Student: One isoleucine stands out on this target, set in a strand with nanobody side chains gathered around it. The target is a tRNA-binding domain-containing protein from Candidatus Micrarchaeota.

Target sequence: MATLEDFQKLDLRVGKVIDVQDADTKKPMYVLKIDFGELGIKQAIAGIKPFYTEEEILNKKFIFVVNIEPKKIANVLSECMILAASFNDKEKVVILQPEKDIEIGSKVS

Starting nanobody: QVQLQESGGGLVQAGGSLRLSCAASGSIADFIYMGWYRQAPGKQREFVAISFSRSTNYAGSVKGRFTISRDNAKNTVYLQMNSLEPEDTAVYYCNVKLDSVNYWGQGTQVTVSA

In silico complex, binder last:
């Protein structure tokens, strides 16, 4: 059973995607650059390409875990992870957004 | 430890131009990126332009009017700002990333009069 303390170990933030490029990977993935305001810009590699065009995600705000251990994937340092909901073994994948507009870098709890 | 020296801010009439400079101490070869943010009164600091080693990105509101460039030999990033509008009035901050640490300049005021 997860505790409130367990949840609070994650640093969840609103970020704005400022760049989207295809990843050099076998699986269809994007390399994202995300503006987190005073936290600066972080990169992420995300397997959302089968579900989203670049136009659908560029310049939009989403929710990210920003304190995940960085990993190098396809020669790119992945520093954060975009949050998404999936249904029926990834038949549908839907990226999470703030329900109303809010400042970049806002903490999510 | 990175030190940032900003210059080029000031007062300019709408339609005018300014060039901002930010000189960084240390080796630019290790920087993940160099760029610019701005903060207008009553607003949150917002992304303006950024230079990675192989790419540049601009905020939509400045695309086509502002140009970021860098001189790796001098560890300096520039922001050429053309066709300035009163809405560009803000404190402009130089930002660099080295390893996992962001460094910020003190900011330089840009004021665009109507």

Tutor: That is the target's I41, numbering each chain sequentially rather than by an antibody scheme. The binder's Y33, F47 and I50 lie against it. All structures and outcomes here are computed, not measured in a lab. Each mutant is compared with the incumbent, the best design so far.

Student: How is binding affected by F52→R with K97→R?

Tutor: Negatively, the prediction says. The binder's F52, in CDR2, rests on target K33, while its K97, in CDR3, hydrogen-bonds to target I41's backbone and forms a salt bridge with E79, close to K42. The mutant has no reliable pose, and this pair alone cannot assign blame.

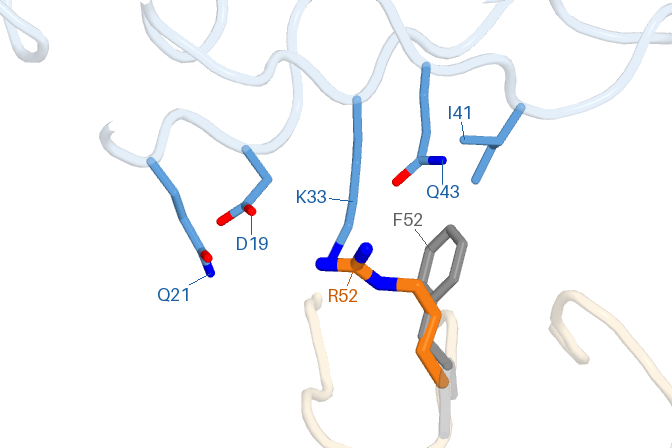
F52→R and K97→R near target K33 and I41, with old side chains gray, new ones orange and target residues blue. Only one of the repeated predictions is pictured each time, with dashes for its possible hydrogen bonds; only those that persist from model to model count as bonds in the text.

Student: Is the I50→P mutant a stronger binder than the incumbent?

Tutor: No, it is predicted to be weaker, with no dependable placement. Proline probably loses this CDR2 isoleucine's reach to target I41, and may distort the backbone.

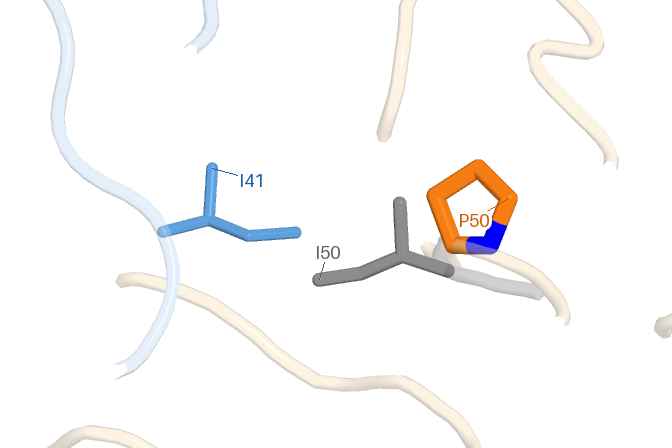
I50→P beside target I41.

Student: With I50→K, is binding tightened or loosened?

Tutor: Loosened, by the look of the model, which again finds no settled pose. A charge presumably suits the greasy contact with target I41 poorly.

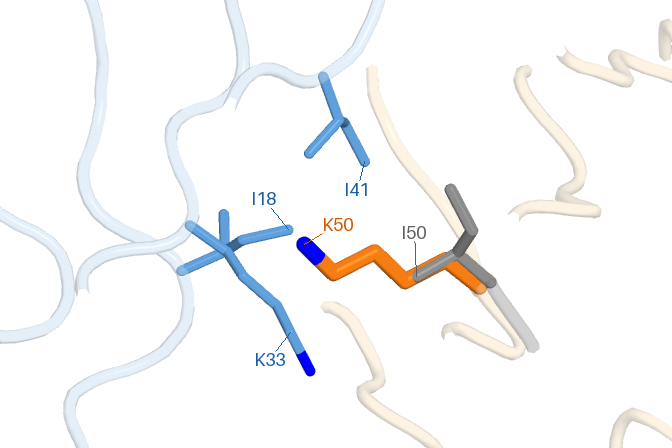
I50→K near target I18, K33 and I41.

Student: Is F52→R worth making by itself?

Tutor: Probably not; binding is predicted to fall, and the pose is uncertain. So this change is harmful even without K97→R. A ring can lie along target K33's hydrocarbon stem, whereas arginine may repel its positive tip.

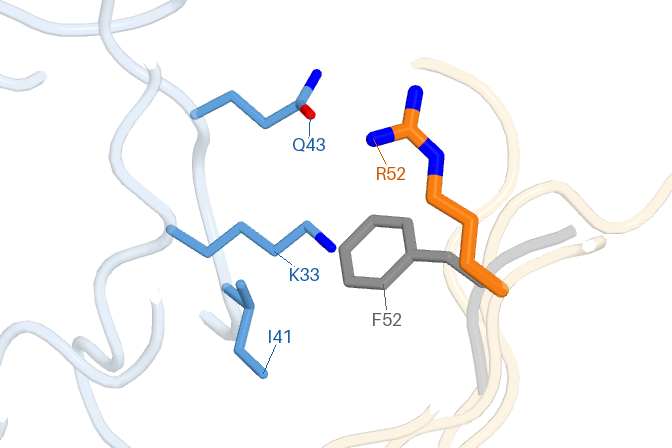
F52→R near target K33, I41 and Q43.

Student: If Y33→I and K97→L were the only differences, would binding stay the same?

Tutor: No, it is expected to increase, and this becomes the incumbent. The pose shifts. In CDR1, Y33 gives up its packing and backbone hydrogen bond with target I41, and I33 meets target K33. L97 trades lysine's polar bonds for packing on target I41 and K42, plausibly relieving repulsion from K42. The binder's Y37 also reaches I41, and its R45 pairs with target E38, though its F47 leaves I41. The two changes share the credit for now.

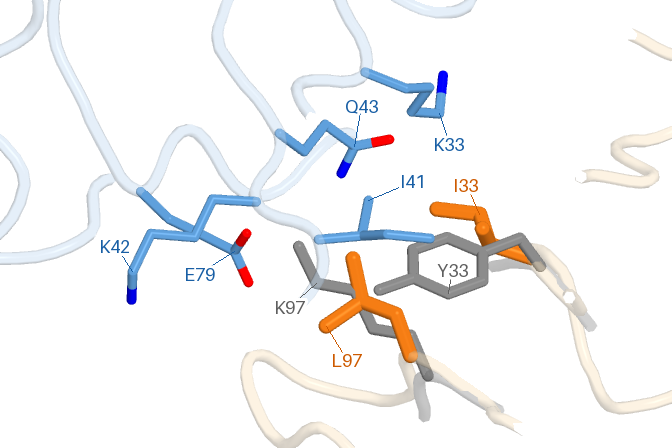
Y33→I and K97→L near target K33, I41, K42 and E79.

Student: What does the reversal I33→Y do to affinity?

Tutor: It reduces predicted affinity. Tyrosine keeps contact with target K33 and adds a hydrogen bond to D19, but the binder's F52 loses K33 and its L97 loses K42. The larger ring may displace its neighbors. With L97 present, then, isoleucine makes its own contribution.

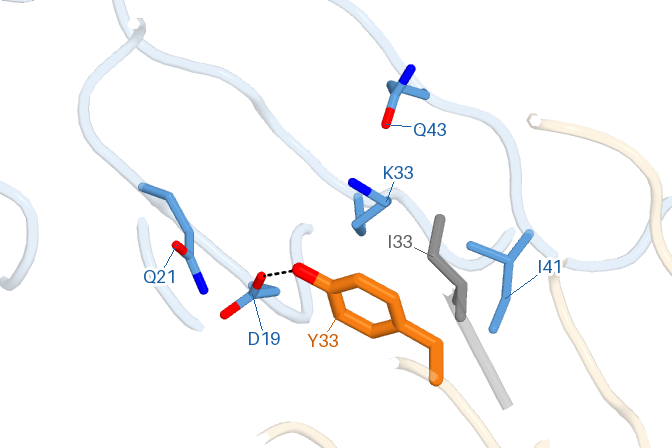
I33→Y near target D19 and K33.

Student: How does binding respond to I33→E with L97→Q?

Tutor: Very negatively in the prediction, with no trustworthy pose. Both nonpolar side chains, which cover target K33, I41 and K42, turn polar. Any attraction between glutamate and lysine apparently cannot compensate.

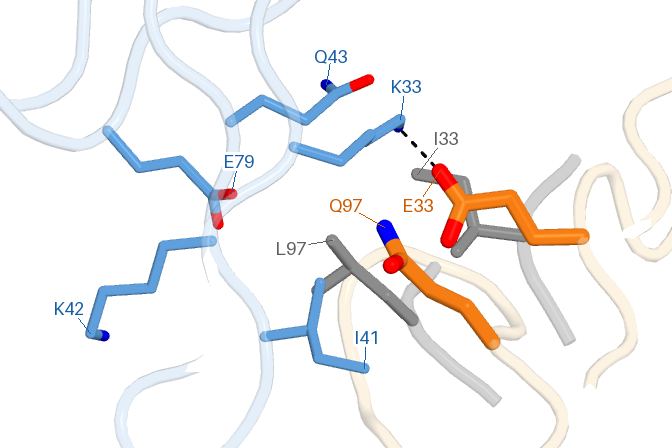
I33→E and L97→Q near target K33, I41 and K42.

Student: Does D99→S make a stronger binder?

Tutor: No, a weaker one, as modelled. Either residue at this CDR3 position only grazes target L77 and E79, and the binder's Q44 gains contact with target E103. The contacts don't explain the decline.

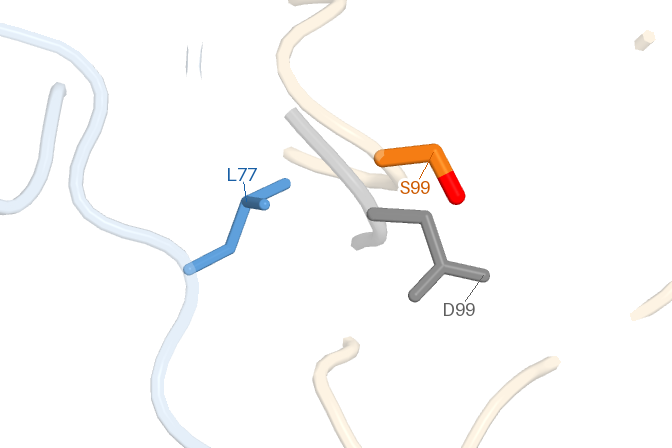
D99→S beside target L77.

Student: Does L97→V tighten or loosen binding?

Tutor: It loosens it, going by the prediction, and the pose becomes doubtful. Valine is nonpolar too, but shorter, so it may fail to span target I41 and K42 as leucine does.

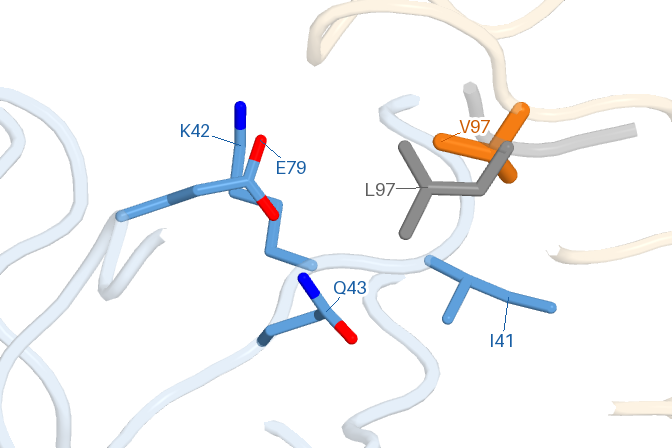
L97→V near target I41 and K42.

Student: I'm thinking about I33→Q. Worth it?

Tutor: Probably not; a large fall in binding is predicted, with no convincing placement. Glutamine puts a polar amide where isoleucine meets target K33. Taken with tyrosine and glutamate, this suggests a preference for compact hydrocarbon here.

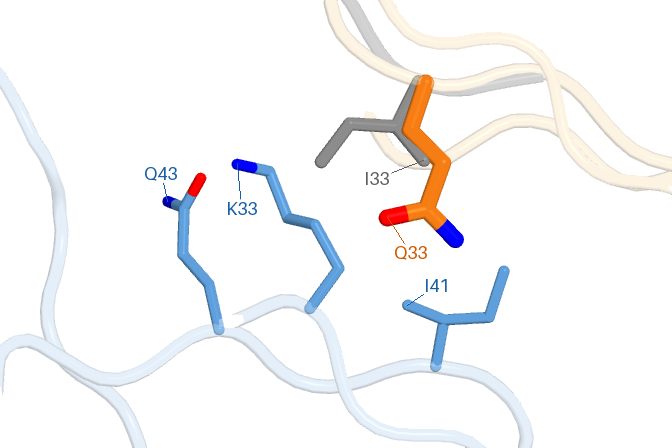
I33→Q near target K33, I41 and Q43.

Student: Would binding hold steady with S100→D and N102→L?

Tutor: No, it is expected to drop sharply, and no firm pose emerges. In CDR3, S100 hydrogen-bonds to target E79 through both side chain and backbone, while N102 lies on target G40 and bonds to I41's backbone. Aspartate could repel E79 and leucine's side chain cannot hydrogen-bond, but their effects aren't separated.

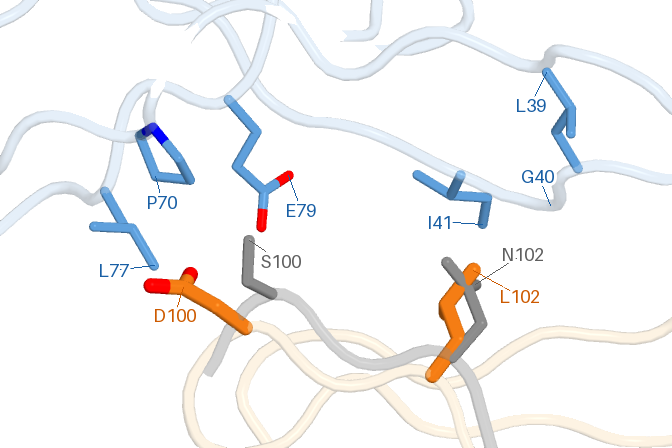
S100→D and N102→L near target G40, I41 and E79.

Student: What does S100→P do to affinity?

Tutor: It lowers the computed affinity. Proline touches target L77 but loses the bonds to E79, and the binder's R45 lets go of target E38. Lacking both a hydroxyl and a backbone NH, proline presumably cannot supply what E79 accepts from serine.

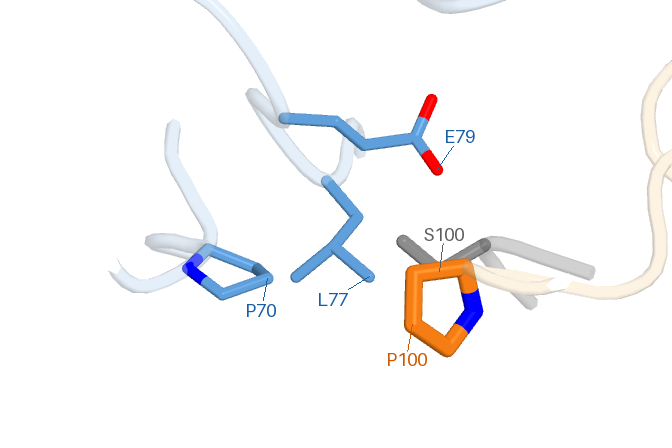
S100→P near target P70, L77 and E79.

Student: How is binding affected by N102→Q?

Tutor: Very negatively, according to the model, which cannot place the mutant with confidence. The amide survives, but one extra carbon may carry it past target I41's backbone and spoil the close fit over G40.

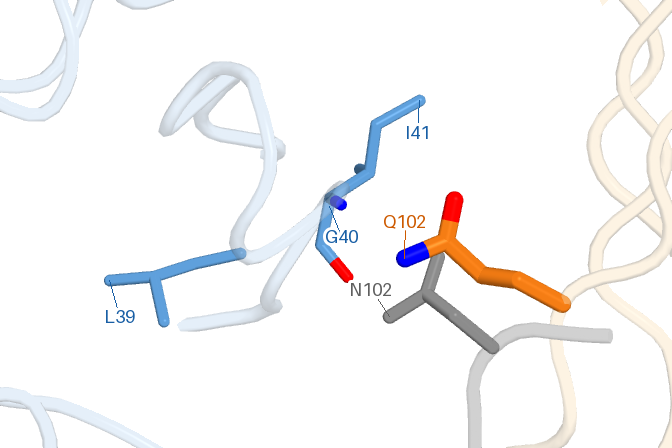
N102→Q beside target L39, G40 and I41.

Student: Is the N57→A mutant stronger than the incumbent?

Tutor: Yes, it is predicted to be stronger, and it takes over. In CDR2, N57 hydrogen-bonds to target N59 and I18's backbone, whereas alanine just brushes I18. The binder's R45 loses target E38, but its I33 gains Q43, F47 regains I41 and F52 reaches D19. Perhaps the smaller residue lets that face settle, and the packing outweighs the lost bonds.

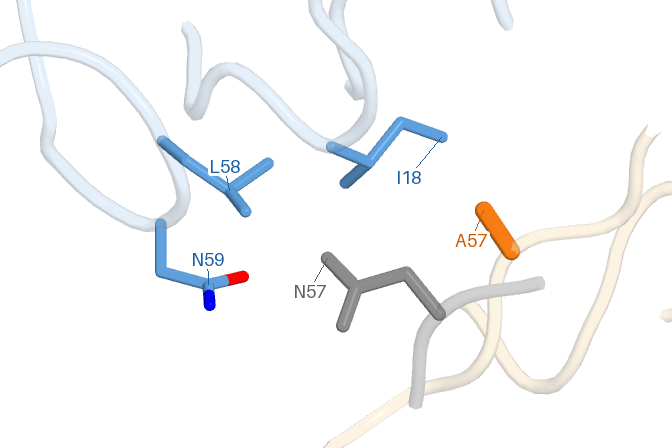
N57→A near target I18, L58 and N59.

Student: With I50→V and T56→A, is binding tighter or looser?

Tutor: Looser, the model suggests. The binder's I50 now spans target I18, K33 and I41, and valine keeps only I41. The binder's L97 also loses I41, and its I33 loses Q43. T56, in CDR2, hardly meets target D19, and alanine makes no lasting contact. The shorter valine is the likelier cause, though it isn't isolated.

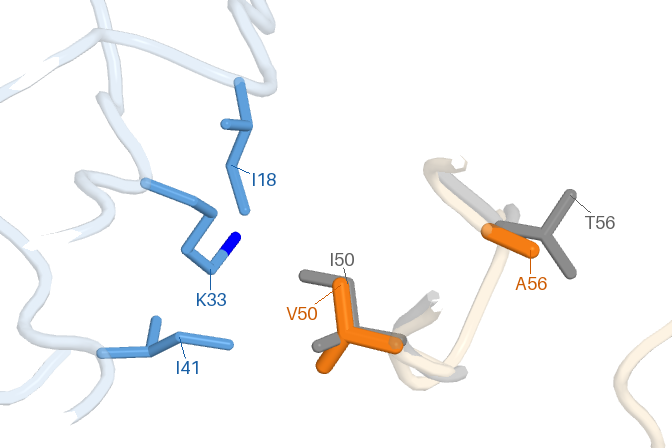
I50→V and T56→A, with target I18, K33 and I41.

Student: Would F31→D be worthwhile?

Tutor: Probably, yes. A gain in binding is predicted, making this the incumbent. Neither residue at this CDR1 position touches the target consistently, though the binder's N102 adds packing on target I41. The effect seems indirect, and the contacts leave its cause unclear.

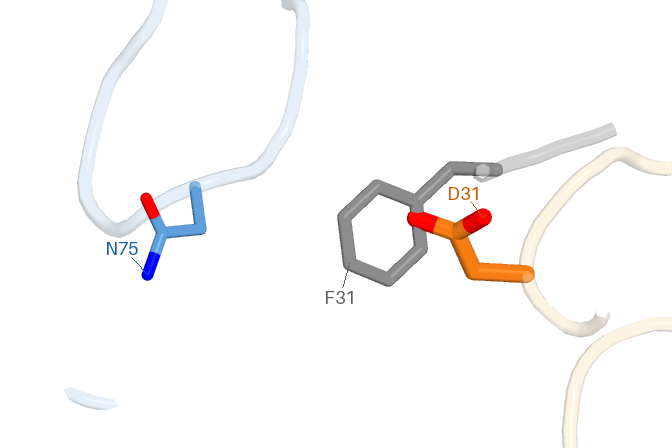
F31→D, with target N75.

Student: If S55→L were the only difference, would binding remain the same?

Tutor: No, it is expected to decrease. This CDR2 serine hydrogen-bonds to target Q21, whereas leucine merely leans on it. That polar partner seems better served by a hydroxyl.

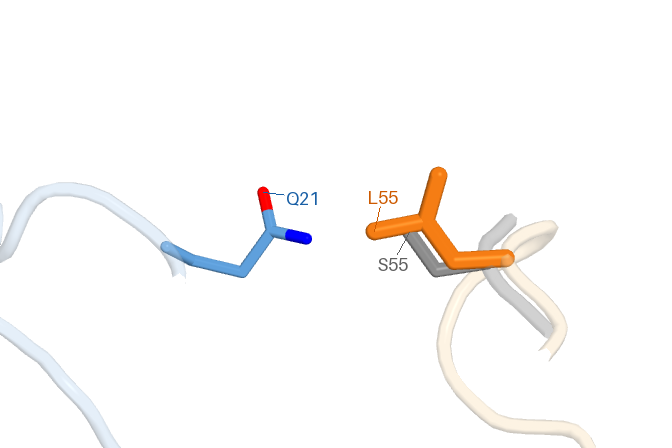
S55→L beside target Q21.

Student: Which design comes out best overall?

Tutor: The one carrying F31→D, Y33→I, N57→A and K97→L. It is predicted to bind far better than the start, with a confidently modelled interface.

Final nanobody: QVQLQESGGGLVQAGGSLRLSCAASGSIADDIIMGWYRQAPGKQREFVAISFSRSTAYAGSVKGRFTISRDNAKNTVYLQMNSLEPEDTAVYYCNVLLDSVNYWGQGTQVTVSA

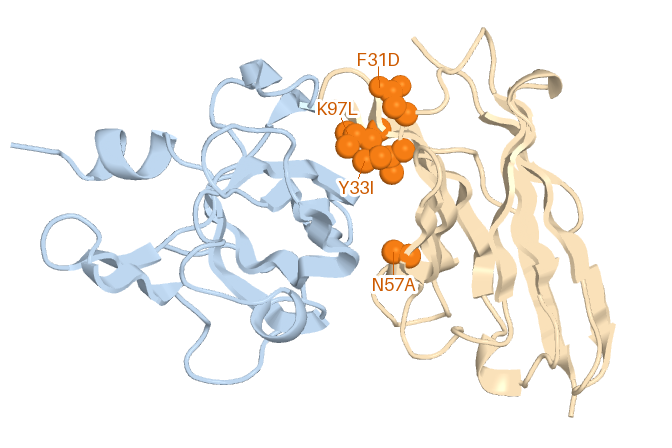
The whole final complex, with the target pale blue, the binder pale orange and side chains that differ from the start as orange spheres.

Student: What does this target want from a binder?

Tutor: The predictions favor well-fitted nonpolar cover over target I41 and the neighboring lysines K33 and K42. On the binder, that means isoleucine at 33 and 50, phenylalanine at 52 and leucine at 97. Around these, they favor short polar side chains: S55 for target Q21, S100 for target E79, and N102 for the backbone of target L39 and I41. Alanine is preferred at binder position 57 and, for unclear reasons, aspartate at 31 and 99.

The binder's framework contributes too, although it is never varied. In the final model, Y37 bonds to target D35, F47 covers I18 and I41, W104 lies on G40, and R45 again pairs with E38.

The predictions argue against positive charge at binder positions 50 and 52, polar or bulky residues at 33, proline at 50 or 100, shortening L97 and lengthening N102. Even similar side chains can fit this site quite differently.